Engineer: The target is a cupin 2 conserved barrel domain-containing protein from Gordonia: MTARASNVAEWTEVGGLDAIEDGPRADRPLVKVEAREDGVTVVRIAFTGGQRMPDHQAAQPILIMGQHGRVEVNIAGTAVAVTPGRAVHIAANVRHELSAQDAASVTLLVLNSAEA

The starting nanobody, numbered sequentially like the target, is: QVQLQESGGGLVQAGGSLRLSCAASGGTFEDYSMGWFRQAPGKEREFVAASIYPANLMYYADSVRGRFTISRDNAKNTVYLEMNSLKPEDTAVYYCAATKSDDPYALRPDDYAFWGQGTQVTVSS

A model of the two together, with the target as the first chain:
Amino acid sequence: MTARASNVAEWTEVGGLDAIEDGPRADRPLVKVEAREDGVTVVRIAFTGGQRMPDHQAAQPILIMGQHGRVEVNIAGTAVAVTPGRAVHIAANVRHELSAQDAASVTLLVLNSAEA
Amino acid sequence: QVQLQESGGGLVQAGGSLRLSCAASGGTFEDYSMGWFRQAPGKEREFVAASIYPANLMYYADSVRGRFTISRDNAKNTVYLEMNSLKPEDTAVYYCAATKSDDPYALRPDDYAFWGQGTQVTVSS
């Protein structure tokens, strides 16, 4: 029997994306990689009330999808509310920041381009 | 325990460019958040840029945004700082730093566990 080495699975289930944090986490939300797959890294960002991710950018395009509660995404001075059923796509290298007044969670998909 | 060594500093005229390199050894480089800091004479060490593992989030100080670019090459265990449109106020010792943390805000010197020796950048007017 030849062992299957270094191969990516044909499919992967990703669960727990709507989880929020139960206890205090300093001044910063939880950022956890839930899956790394071909073409996408799946990240859960979970806020307690009053937390924020300060102004930043990603080297790849991203999609931020609401999972629980409300996260405000500020992009070039425009505020977009991300709640369950809503998402925002942000191009590579576009500045943004996230904040939440109450417990909330979003899924961040980091989208690898064909040229990457 | 990762060890870091910066290179690429030097003297450059205002408006010029430099590329700093930071070679990492002794650890699993791709598991680290990497940052660049600088310290001018008589000032505290200040944040310049960071690449935050694993979401590849890039953070820049406002004073360098649009002029400096952080990047990393996991195959070479190296992080870079491409510095363009340099100004005399960019003159400082530049430090590479690393931490094995899932903290997306590793933007302060206290957030980093490992430090390089520093490389001098001097921008003449």

How does it sit?

Analyst: All structures and binding changes here are computed, not measured. The binder's CDR2 lies along target P54 to A59, with a backbone hydrogen bond between binder M58 and target Q57, and also reaches target V33 and R36. CDR3 meets target R25, R28 and V31, while framework R65 forms a salt bridge with target D55.

Engineer: Take L57→Q with Y59→N in CDR2. The leucine rests on target H56 and A58, the tyrosine on target P54, D55 and H56. Which binds more strongly, mutant or start?

Analyst: The start is predicted to. The mutant has no reliable placement. Polar amides probably replace this nonpolar packing poorly, though either mutation could be responsible.

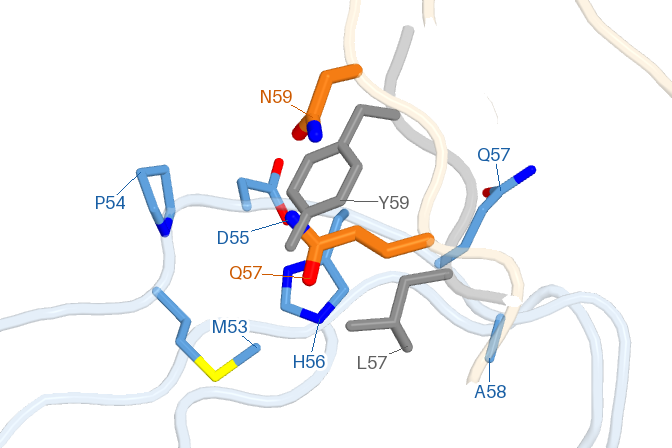
L57→Q and Y59→N near target P54, H56 and A58, with old side chains gray, new ones orange and target residues blue. Each close-up shows one of several predicted models, with close polar atoms joined by dashes; the discussion ignores those that don't recur across predictions.

Engineer: Would Y59→T alone, replacing that ring against target P54 to H56, improve our hit?

Analyst: No, it is a predicted setback, again without a trustworthy pose. Threonine keeps a hydroxyl but little reach, which suggests the ring matters.

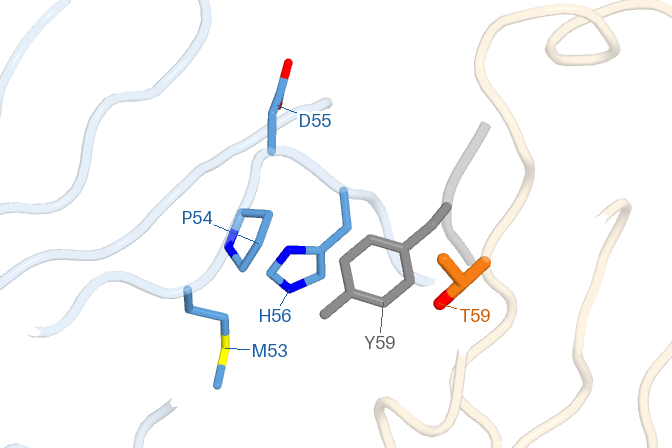
Y59→T beside target M53, P54, D55 and H56.

Engineer: In CDR3, D102 forms a salt bridge with target R25, and D103 with target R28. Is D102→E with D103→E better or worse?

Analyst: Neither; modelled binding is about the same. Binder E103 keeps its bridge, while E102 loses its own and only grazes target V31. The longer acids apparently add nothing, so the start remains the current lead.

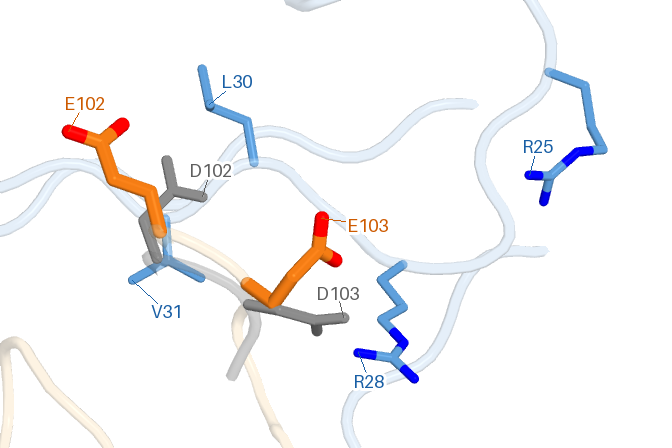
D102→E and D103→E near target R25, R28 and V31.

Engineer: Y59→F removes the hydroxyl from the ring on target P54 to H56, and P104→Y replaces a CDR3 proline touching target V31. True or false: together they strengthen binding.

Analyst: True, predicted binding improves greatly, and this becomes the current lead. Binder F59 sits against target M53, P54 and H56, and Y104 against target R25 and R28. Binder N56 gains a backbone hydrogen bond with target A59, while D103 loses its salt bridge. Phenylalanine may suit the methionine, and tyrosine can lie along arginine side chains, but the credit cannot be divided.

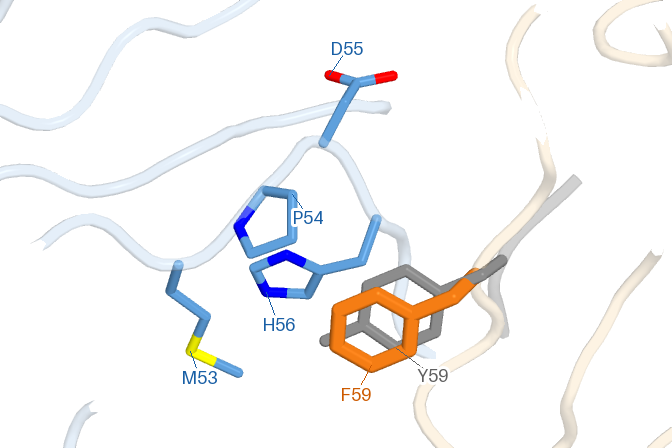
Y59→F beside target M53, P54, D55 and H56.

Engineer: CDR3's Y105 touches target R28, P29, V31, M53 and P54, and hydrogen-bonds to target R28 and the R52 backbone. Does Y105→I leave binding intact?

Analyst: Yes, and it is expected to improve it, so I105 joins the current lead. It keeps its backbone bond to target R28 and contacts target V31 and M53. A compact hydrophobe may fit those two better, although contacts alone don't explain the gain: several disappear, including binder N56's backbone bond.

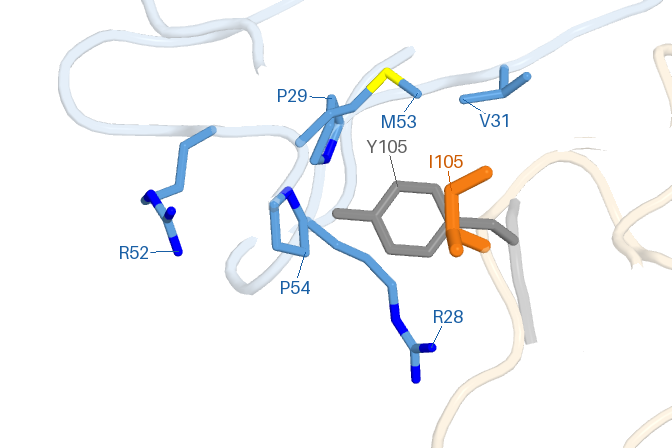
Y105→I among target R28, V31, R52, M53 and P54.

Engineer: Rank F59→V with D102→N against the current lead. The phenylalanine lies on target P54 and H56; the aspartate only brushes target R25.

Analyst: The current lead is predicted to bind far more strongly. Binder V59 merely grazes target Q57, N102 grazes target V31, and binder R65 loses its bridge to target D55. Losing the ring is the likelier cause, since D102 had so little contact.

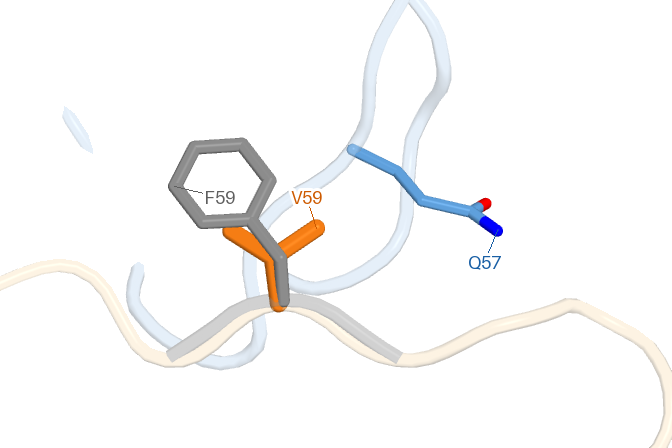
F59→V near target Q57, with the old binder laid onto the new pose.

Engineer: Binder P54, in CDR2, rests on target V33, and F59 on target P54 and H56. Would P54→G with F59→T be an improvement?

Analyst: No, a large predicted setback, with no dependable pose. Threonine at 59 already fared poorly alone, and glycine may also loosen the loop.

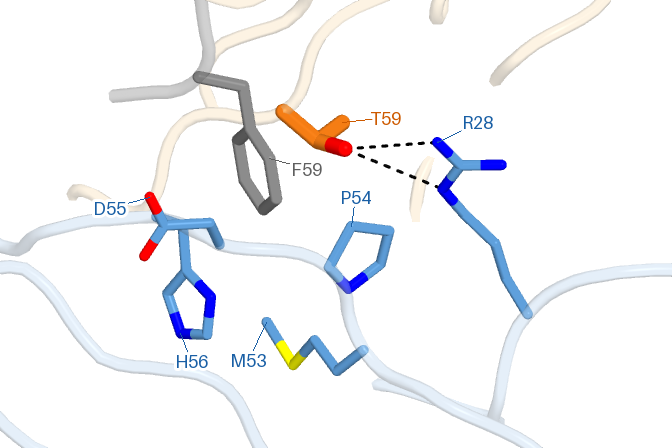
F59→T near target M53, P54, D55 and H56.

Engineer: What about L57→F with D102→K, better or worse? The leucine contacts target H56 and A58, and the aspartate hardly reaches target R25.

Analyst: Better in the predictions, and both mutations enter the current lead. Binder F57 keeps the leucine's partners and adds target M53 and L108, while K102 only skims target V31. Binder P54 also gains contact with target R36, and binder R108 with target R28. The ring plausibly fills a hydrophobic patch more fully, though it isn't tested alone.

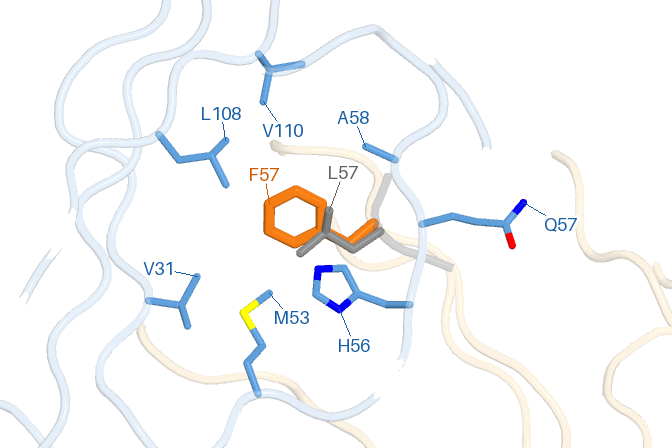
L57→F among target M53, H56, A58 and L108.

Engineer: CDR2's Y53 lightly touches target R36, and CDR3's D111 forms a salt bridge with target R28. True or false: Y53→K with D111→Y strengthens binding.

Analyst: False; computed binding gets much weaker. Neither new residue holds a steady contact. The pair removes a salt bridge and puts positive charge near target R36, and either could hurt.

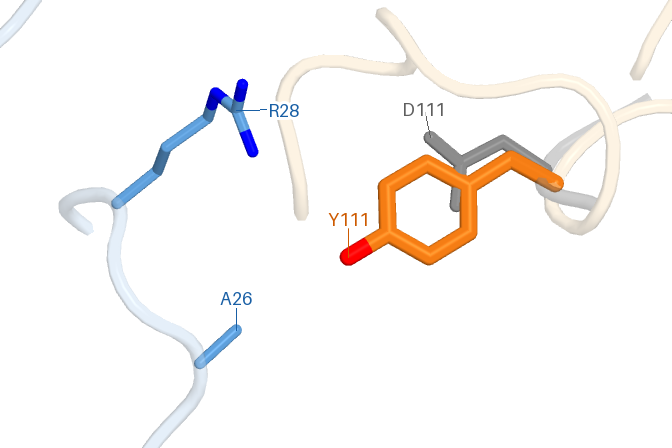
D111→Y near target A26 and R28.

Engineer: Binder M58 lies on target Q57 and A59, backbone-bonded to the former, and Y104 lies on target R25 and R28. Does M58→N with Y104→D leave binding intact?

Analyst: No, it is predicted to impair it severely. Binder N58 keeps the backbone bond but loses the packing, and D104 scarcely reaches the arginines. Binder D103 also loses a backbone bond with target V31. Opposite charge seems no substitute for a broad ring, though the methionine's loss may contribute.

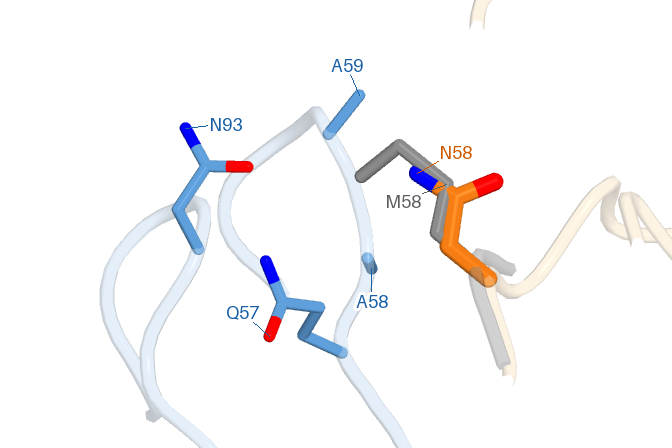
M58→N beside target Q57, A58 and A59.

Engineer: Rank P54→R alone against the current lead, whose proline sits on target V33 and R36.

Analyst: The current lead is far stronger in the model. Binder R54 touches the same residues but brings its positive charge close to target R36. Repulsion is a likely cause, perhaps along with losing proline's rigidity.

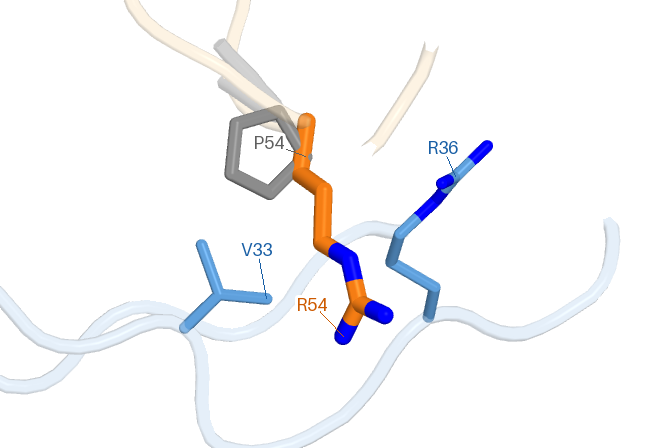
P54→R beside target V33 and R36.

Engineer: CDR1's D31 forms a salt bridge with target R36. Would D31→G improve our hit?

Analyst: No, it is a lateral change by prediction, and the current lead keeps D31. Glycine makes no lasting contact, so the bridge apparently contributes little, perhaps because water competes for both charges.

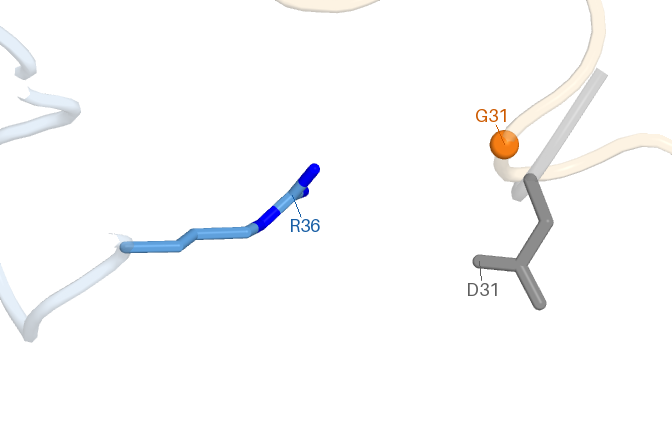
D31→G near target R36.

Engineer: Is F57→Y with Y104→G better or worse? The phenylalanine contacts target M53, H56, A58 and L108, and the tyrosine target R25 and R28.

Analyst: Predicted to be much worse. Binder Y57 keeps those contacts and adds target Q57 and I62, but G104 only brushes target R28, P29 and V31, and binder D103 again loses its backbone bond. I suspect the missing ring at 104, without clearing the new hydroxyl.

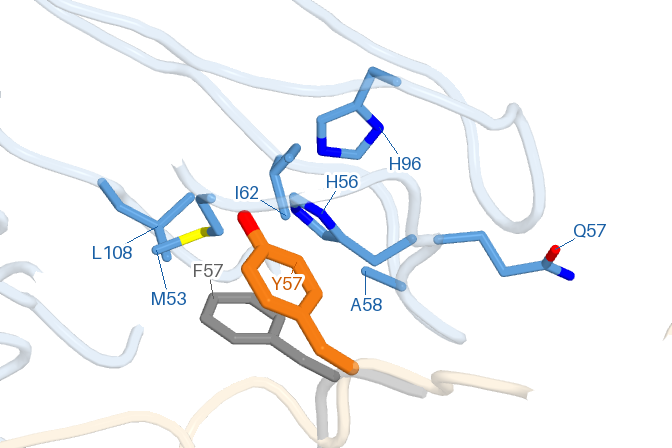
F57→Y among target M53, H56, A58, I62 and L108.

Engineer: Binder I105 touches target V31 and M53, and its backbone hydrogen-bonds to target R28. True or false: I105→P strengthens binding.

Analyst: False; modelled binding weakens. Proline retains only the contact with target M53. It has no backbone NH to donate and constrains the loop, which may explain the lost bond and packing.

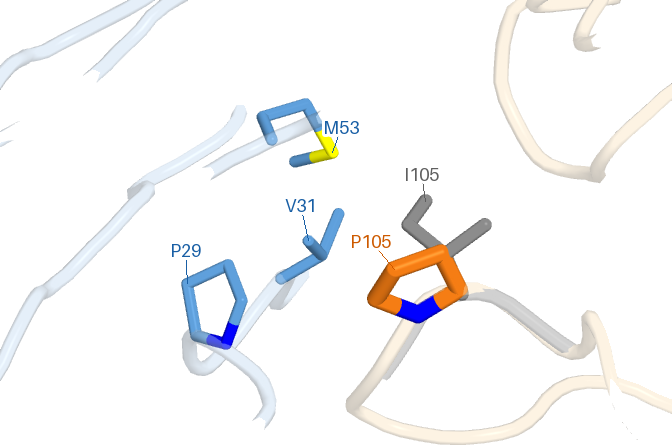
I105→P near target P29, V31 and M53.

Engineer: CDR2's A55 just reaches target V43 and V110, while Y104 covers target R25 and R28. Does A55→V with Y104→N leave binding intact?

Analyst: No, expected binding falls sharply. Binder V55 settles against both valines, but N104 keeps only target R28, and binder D103's backbone bond goes again. Each mutant that removes Y104 loses that bond, suggesting the ring helps seat CDR3. Valine's own effect remains unknown.

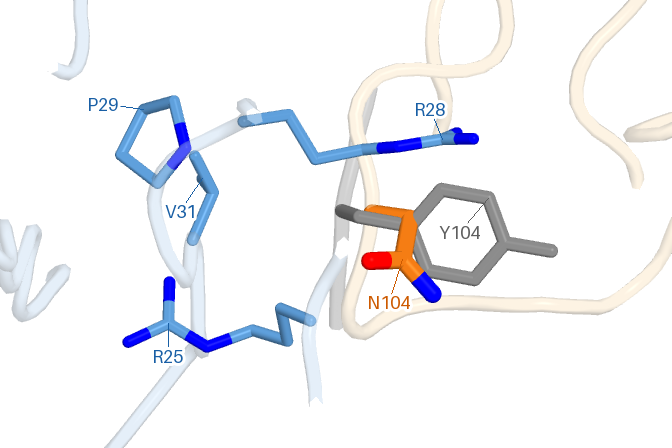
Y104→N near target R25, R28, P29 and V31.

Engineer: Rank F57→Y with K102→T against the current lead. The ring sits on target M53, H56, A58 and L108; the lysine skims target V31.

Analyst: The current lead is predicted to bind more strongly. Both replacements keep essentially the same contacts, though binder Y104 slips off target R25 and Y53 gains a hydrogen bond to target R36. A hydroxyl may be unwelcome in the hydrophobic patch, but the contacts don't settle which mutation is responsible.

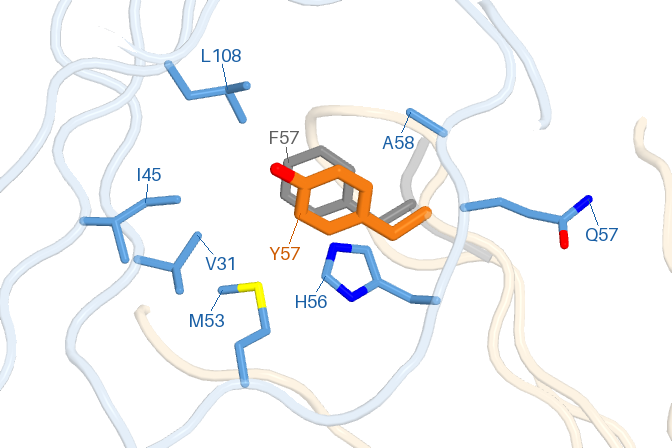
F57→Y among target M53, H56, A58 and L108.

Engineer: Which design comes out best overall?

Analyst: The one carrying L57→F, Y59→F, D102→K, P104→Y and Y105→I. It is predicted to bind far better than the start, with a confidently modelled interface. Its sequence is: QVQLQESGGGLVQAGGSLRLSCAASGGTFEDYSMGWFRQAPGKEREFVAASIYPANFMFYADSVRGRFTISRDNAKNTVYLEMNSLKPEDTAVYYCAATKSKDYIALRPDDYAFWGQGTQVTVSS

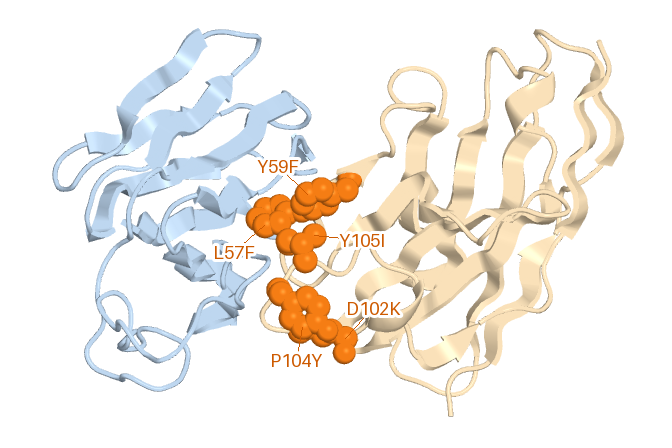
The final complex, with the target pale blue, the binder pale orange and side chains that differ from the start as orange spheres.

Engineer: So what does this target want from a binder?

Analyst: The predictions favor hydrophobic packing around target M53. That means phenylalanine at binder 57, reaching target H56, A58 and L108; an aromatic ring at 59, against target P54 and H56; and isoleucine at 105, against target V31. They also favor tyrosine at binder 104 across target R25 and R28, and keeping proline at 54. Backbone hydrogen bonds from binder 58, 103 and 105 to target Q57, V31 and R28 complete the modelled fit.

Salt bridges seem uneven in value: binder D31's is dispensable, while D111's may be worth keeping. The predictions argue against small side chains at binder 59 or 104, proline at 105, positive charge beside target R36 and, less certainly, a polar group at binder 57. Several of these preferences rest on paired mutations, so their individual weights remain uncertain.